# Shaping a nanobody against an HPr domain

The starting design is a nanobody that sits across two helices and a loop of its target, an HPr domain-containing protein from Oscillospiraceae. All structures and outcomes here are computed predictions; no binding has been measured.

Target sequence: MIQKTFTLHSQYGFHLRPAQVMVETMTPFASDIHIQTGNDSEADAKSLLGLMSLGLADRQSVQVEISGSDEAEAMSAMEQLFQTNFGE

Starting nanobody: QVQLQESGGGLVQAGGSLRLSCTTSGRTSSLFIMSWFRQAPGEEREFVGAIILIIDFTYYADSVKGRFTISRDNAKNTFYLQMNSLKTEDTAVYYCAALKPGKKNREENYAYWGQGTQVTVSS

This is the structural model for those sequences.
């Protein structure tokens, strides 16, 4: 299990398109991938509905927890998602 | 529909390098994850590496990490597999393939496959 904190940099927050990109990027990995906010809200990074329900805003920090056989690769992909601002 | 075609296979000496190409055509805007697989005689097809197109992220099977690199040229609708420090164990037919959206990275979840290109590494 590995854990890392990211900050969202999106003018419009975490709307449908970034959520779709996250789901498509993460679904191929075997690991369990969870995103948490500071108020005990949590979502499966492979669940579009879960991600949309978090209501993430611009400049909000989130904690990502990844557990599984490919957790290192999955975390590296997650880092790339935030670095590229979900390909925006 | 998407069509995939591999090229660049051939005979190379151990320690050498070879670059494979996968040219895509058709409805390529629907492509999200592209992968390379290989199959040696008498063995099951195995995953080599993948690229997640929208973020340009690559990852590889442990057996090829550090020796193989996947890249793309968007202008040519082409993906490459640069193979360095080749070993005789790398001898196989190499395939490019496109993953179905929303599926785990398993062979049965790939919707489009190329015909394959033979790579032979001699000692």
């Amino acid at each position: 299990m590995i854990q890392k904190t990211f900050t969202l940099h999106s003018q419009y927050g975490f709307h449908l398109r970034p959520a779709q990109v996250m789901v498509e990027t993460m679904t191929p990995f075997a690991s369990d991938i969870h995103i948490q906010t500071g108020n005990d809200s949590e979502a499966d990074a492979k669940s579009l509905l879960g991600l949309m329900s978090l209501g993430l805003a611009d400049r909000q920090s989130v904690q990502v927890e990844i557990s599984g056989s490919d957790e290192a690769e999955a975390m590296s992909a997650m880092e790339q998602l935030f670095q590229t601002n979900f390909g925006e | 529909q998407v069509q995939l075609q591999e090229s660049g296979g051939g005979l190379v000496q151990a320690g050498g390098s070879l670059r494979l190409s996968c040219t895509t055509s058709g409805r390529t805007s629907s492509l999200f994850i592209m992968s390379w697989f290989r199959q040696a005689p008498g063995e099951e097809r195995e995953f080599v590496g993948a690229i997640i197109l929208i973020i340009d992220f690559t990852y590889y099977a442990d057996s090829v990490k550090g020796r193989f690199t996947i890249s793309r040229d968007n202008a040519k609708n082409t993906f490459y597999l640069q193979m360095n420090s080749l070993k005789t164990e790398d001898t196989a037919v190499y395939y490019c393939a496109a993953l179905k959206p929303g599926k785990k990275n398993r062979e049965e979840n790939y919707a489009y496959w190329g015909q394959g290109t033979q790579v032979t590494v001699s000692s």

Numbering runs sequentially along each chain, not by an antibody scheme. The binder's CDR2 lays Ile52, Ile54, Ile55, Phe57 and Tyr59 over a largely nonpolar target patch that includes Val21, Thr25, Phe29, Ala77 and Leu81. Binder Ile33 in CDR1 joins Leu99 and Asn105 in CDR3 around target Pro28. Each mutant is built from, and compared with, the best design so far, called the incumbent.

## 1. Ile55→His and Tyr59→Pro

After Ile55→His and Tyr59→Pro, predicted affinity is far lower. Ile55 originally rests against target Gln80 and Leu81, and Tyr59 against target Phe29. The mutant cannot be placed reliably. Histidine adds polarity and proline may distort the backbone, but their effects cannot be separated.

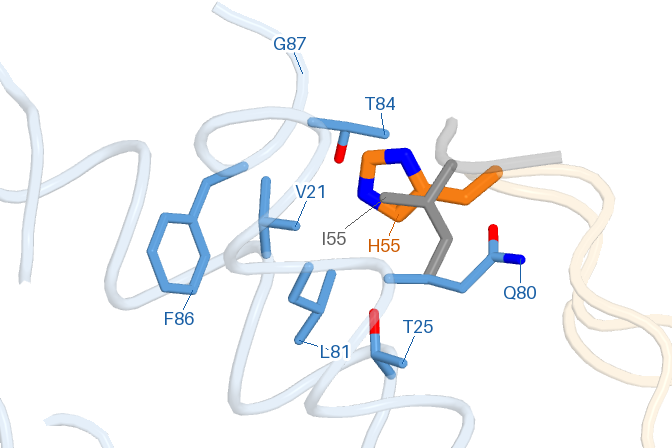
Ile55→His near target Gln80 and Leu81, with the old side chain gray, the new one orange and target residues blue. The close-ups each come from a single predicted structure, whose polar contacts are dashed; the text goes by what most predictions agree on, which may be fewer bonds.

## 2. Asn105→Pro

If Asn105→Pro is introduced, binding is predicted to weaken. Both residues touch target Pro28, but only asparagine makes a backbone-to-backbone hydrogen bond with it. Proline lacks an amide hydrogen and restricts the backbone, which plausibly explains the loss.

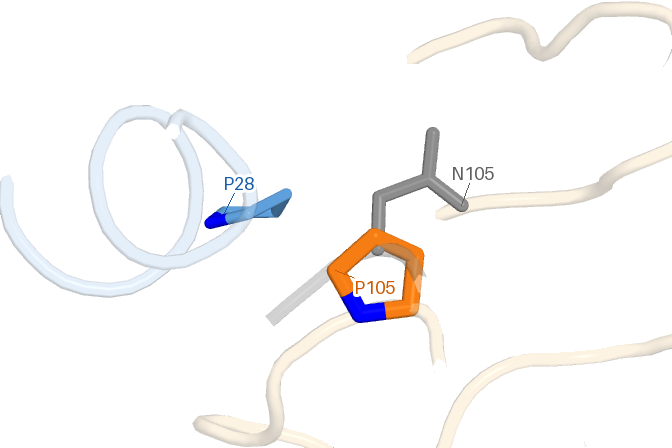
Asn105→Pro beside target Pro28.

## 3. Phe32→Asn

Phe32→Asn gives a predicted better binder than the incumbent. In CDR1, a ring lying against target Glu24 gives way to a hydrogen bond with that residue's backbone. A small amide probably suits this polar spot better. The mutation is kept.

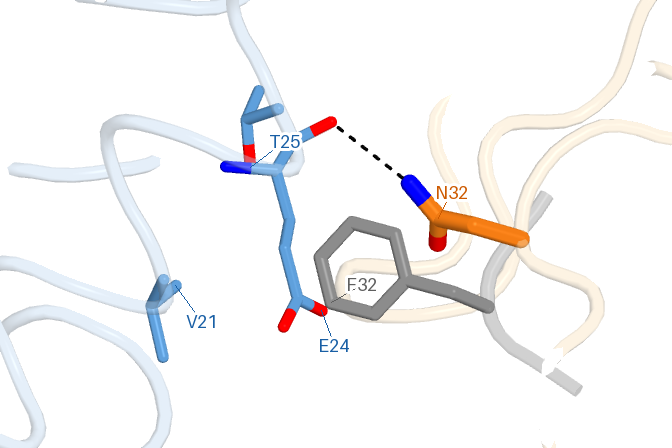
Phe32→Asn with target Val21, Glu24 and Thr25.

## 4. Lys103→Glu

After Lys103→Glu, modelled affinity is higher. This CDR3 position only grazes target Thr27 and Pro28 in either form, so direct contacts do not explain the gain. Possibly the negative charge offsets repulsion between neighbouring binder Lys104 and target Lys46. Glu103 joins Asn32 in the incumbent.

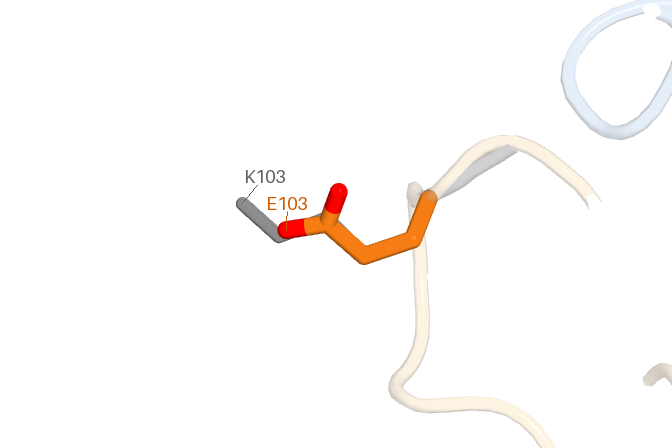
Lys103→Glu, with no target residue near enough to draw.

## 5. Leu31→Val

If Leu31→Val is introduced, binding is expected to stay about the same. Neither side chain at this CDR1 position holds a lasting contact with the target, so shortening it presumably matters little. The incumbent retains leucine.

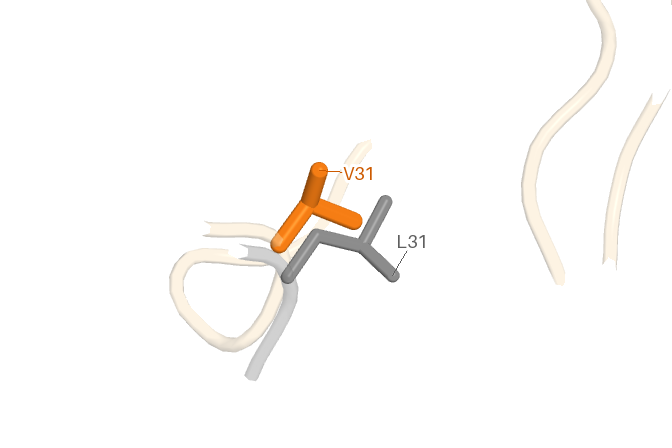
Leu31→Val, with no target residue within drawing range.

## 6. Ile54→Gly and Lys104→Ser

Ile54→Gly with Lys104→Ser makes a far poorer predicted binder, with no dependable docked arrangement. Serine removes a positive charge near target Lys46, while glycine removes the side chain covering target Val21 and Glu24. Lost packing is the likelier cause, although the pair cannot establish that.

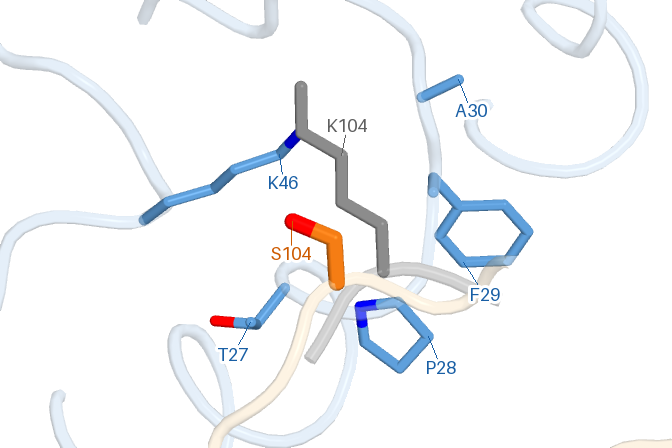
Lys104→Ser, overlaid on the earlier design's pose, near target Pro28, Ala30 and Lys46.

## 7. Ile54→Asn

After Ile54→Asn, computed affinity falls sharply. Isoleucine lies against target Val21 and Glu24, whereas the mutant finds no convincing placement. Asparagine is similar in size but polar, which suggests that this position needs nonpolar surface as well as volume.

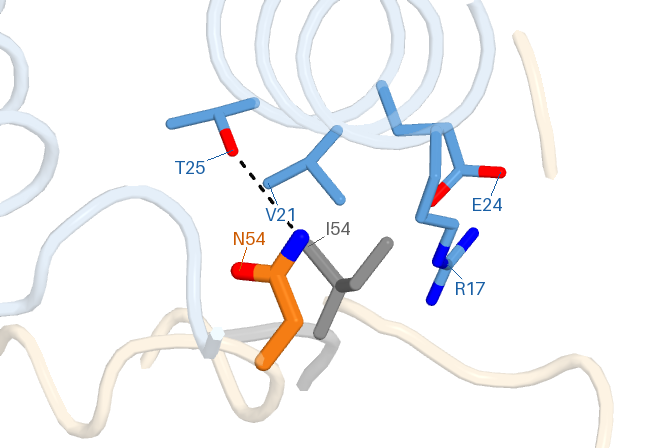
Ile54→Asn among target Arg17, Val21, Glu24 and Thr25.

## 8. Asn32→His and Glu103→Ser

If Asn32→His and Glu103→Ser are introduced, predicted binding is severely impaired. His32 merely brushes target Glu24, losing the hydrogen bond to its backbone, and binder Ile54 also loses contact with that glutamate. Ser103 stays peripheral but carries no charge. Both earlier gains are disturbed, so either mutation may contribute.

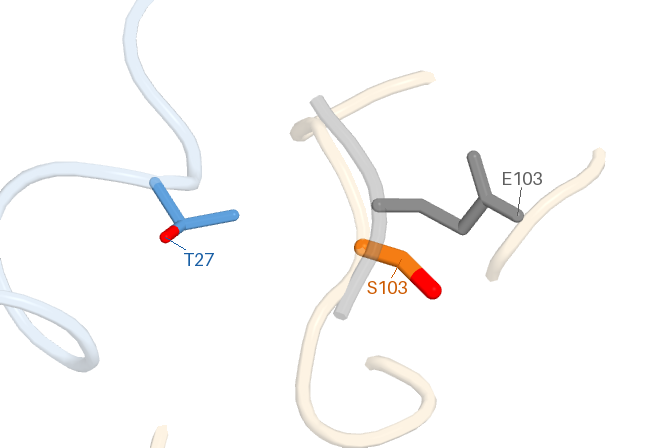
Glu103→Ser near target Thr27.

## 9. Ile52→Ser

Ile52→Ser is predicted to bind far more weakly than the incumbent. Isoleucine contacts target Thr25 and Phe29; serine holds neither, and binder Ile54 slips off target Val21. New contacts elsewhere, including binder Phe57 against target Phe29, apparently cannot replace this hydrophobic support.

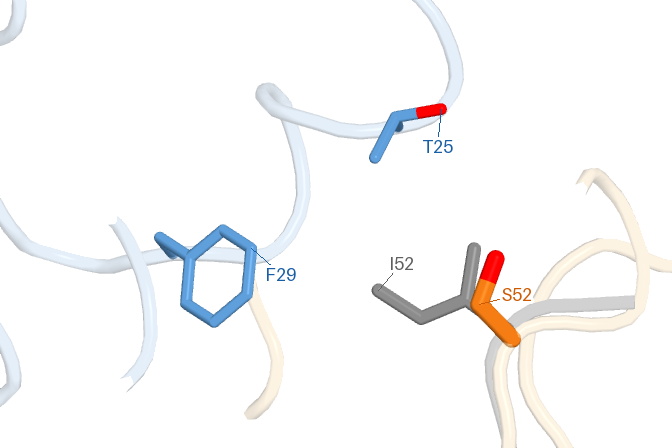
Ile52→Ser facing target Thr25 and Phe29.

## 10. Phe57→Val and Lys104→Val

After Phe57→Val and Lys104→Val, expected affinity is lower. Val57 keeps target Ala77 and Gln80 but trades Ser76 for Thr25, while Val104 meets target Ala30. The salt bridge from binder Lys65 to target Glu73 disappears, and the backbone hydrogen bond to target Gln80 passes from binder Ile55 to Thr58. CDR2 may be settling less favorably, though neither mutation is tested alone.

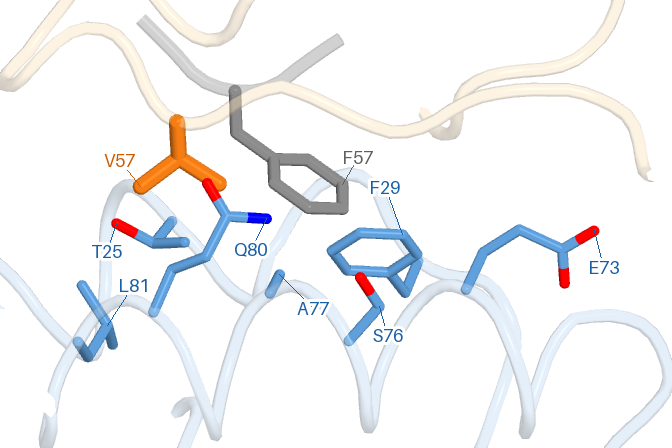
Phe57→Val near target Thr25, Ser76, Ala77 and Gln80.

## 11. Leu99→Trp

If Leu99→Trp is introduced, the prediction is a large loss of binding. In the incumbent, this CDR3 leucine only skims target Pro28, and with tryptophan no reliable complex emerges. The bulky ring may crowd the interface or reshape the loop, so a light contact need not mean spare room.

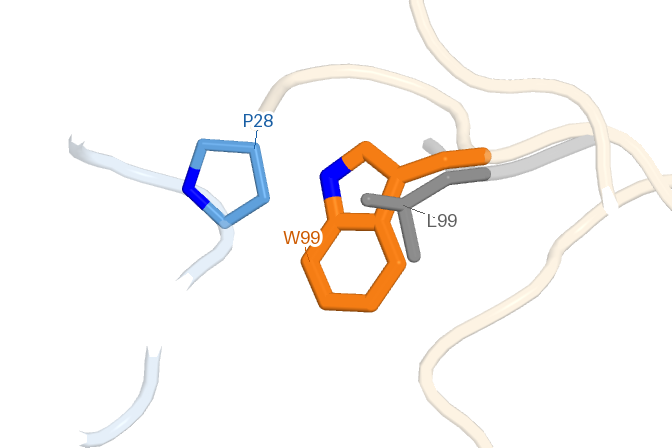
Leu99→Trp, overlaid on the earlier design's pose, beside target Pro28.

## 12. Ile33→Met and Pro101→Met

Ile33→Met with Pro101→Met yields a far better predicted binder. Met33 rests on target Pro28, as isoleucine does, and Met101 just reaches target Glu24, where proline has no stable contact. Binder Ile52 loses target Thr25. These small shifts do not explain so large a gain. A more adaptable side chain at 33 or a freer CDR3 backbone might contribute. Both mutations enter the incumbent.

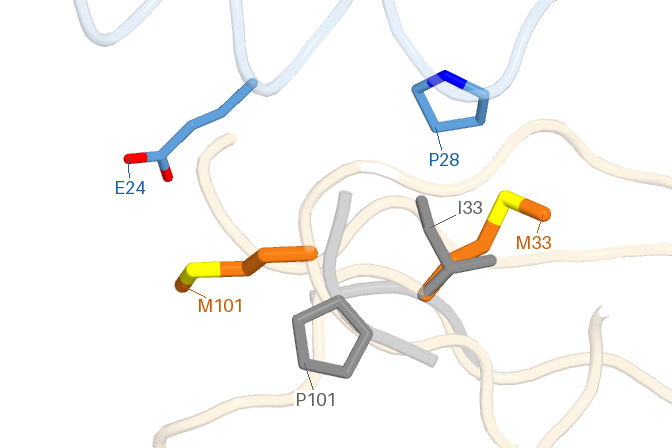
Ile33→Met and Pro101→Met with target Glu24 and Pro28.

## 13. Ile52→Ala and Phe57→Tyr

After Ile52→Ala and Phe57→Tyr, modelled affinity is much lower. Tyr57 adds a hydrogen bond to the backbone of target Glu73, but both positions lose their contact with target Phe29. As with serine at 52, a short side chain seems unable to fill the space, although tyrosine may share the blame.

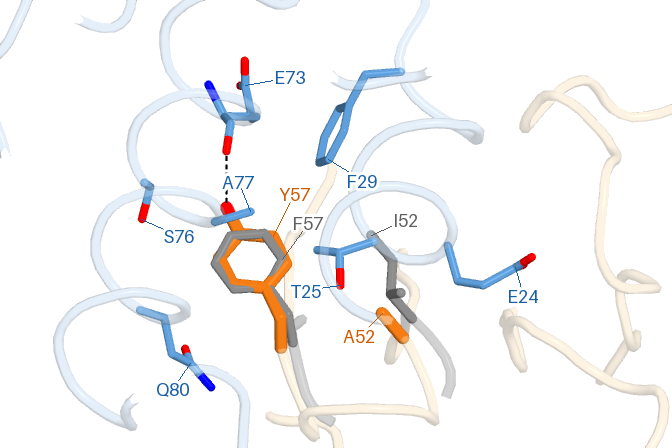
Ile52→Ala and Phe57→Tyr around target Phe29, Glu73 and Ala77.

## 14. Ile54→His and Lys104→Asp

If Ile54→His and Lys104→Asp are introduced, computed binding weakens. His54 keeps target Glu24 and Thr25, hydrogen bonding to the latter, but loses Val21. Asp104 touches target Pro28 and removes the like-charge pairing with target Lys46. Uncovering the valine may outweigh these apparent benefits, consistent with the other mutants at 54.

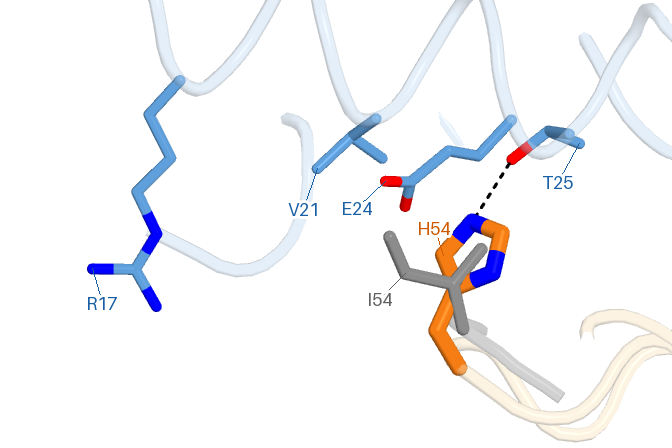
Ile54→His beside target Val21, Glu24 and Thr25.

## 15. Met33→Ala

Met33→Ala is expected to bind less well than the incumbent. Methionine reaches target Pro28, while alanine makes no persistent contact. This supports a role for packing at 33, without showing which methionine produces the gain in mutant 12.

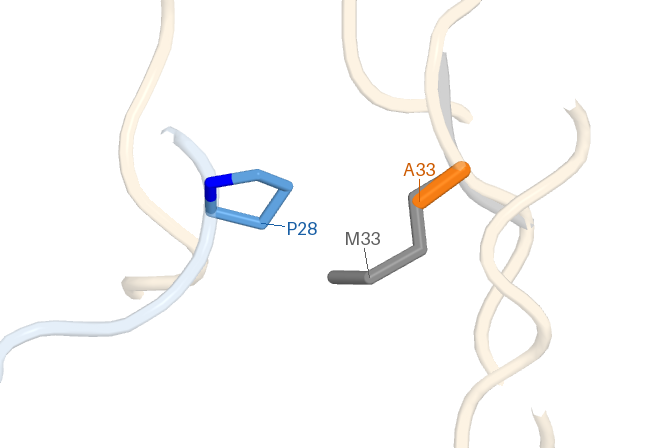
Met33→Ala opposite target Pro28.

## 16. Tyr59→Arg

After Tyr59→Arg, predicted affinity is lower. Arginine preserves contact with target Phe29 and Glu73 and forms salt bridges to target Asp70 and Glu73. Binder Asp62 no longer sits close to that glutamate's like charge, but binder Lys65 loses its bridge to it. The new bridges thus partly replace an existing one, and an aromatic ring probably suits the target's phenylalanine better.

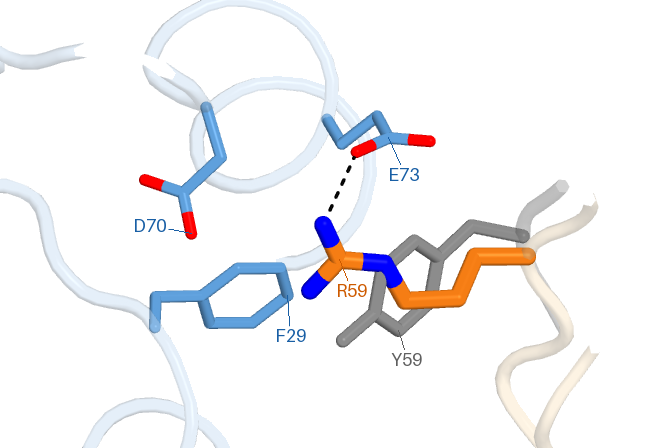
Tyr59→Arg with target Phe29, Asp70 and Glu73.

## The resulting design and what the target wants

The best design is mutant 12, which carries Phe32→Asn, Ile33→Met, Pro101→Met and Lys103→Glu. Its interface is modelled with confidence, and it is predicted to bind far better than the start.

Final nanobody: QVQLQESGGGLVQAGGSLRLSCTTSGRTSSLNMMSWFRQAPGEEREFVGAIILIIDFTYYADSVKGRFTISRDNAKNTFYLQMNSLKTEDTAVYYCAALKMGEKNREENYAYWGQGTQVTVSS

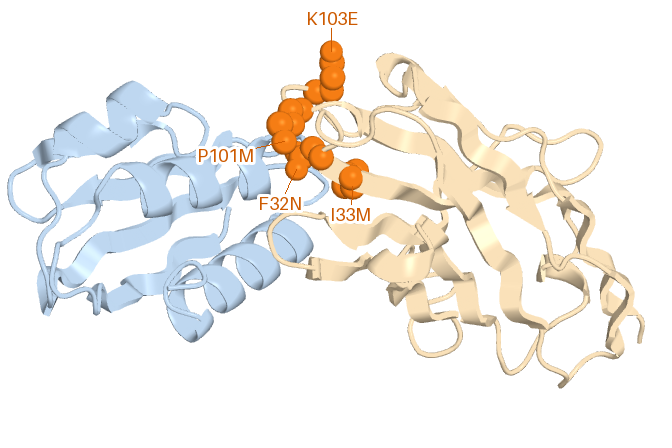
The final complex, with the target pale blue, the binder pale orange and side chains that differ from the start as orange spheres.

The predictions favor a hydrophobic CDR2, with isoleucines at 52, 54 and 55 and aromatic rings at 57 and 59, covering target Val21, Thr25, Phe29, Ala77 and Leu81. Single mutations support this at 52, 54 and 59; the evidence at 55 and 57 comes from pairs.

Around that core, they favor a small hydrogen-bonding side chain at binder position 32 for the backbone of target Glu24, and both a long nonpolar side chain at 33 and an intact backbone hydrogen bond from 105 for target Pro28. Glutamate is preferred to lysine at binder position 103, while Met101 is supported only alongside Met33.

They disfavor small or polar replacements in the CDR2 core, tryptophan at 99 and proline at 105. In these models, an added hydrogen bond or salt bridge does not reliably pay for disturbing the nonpolar packing.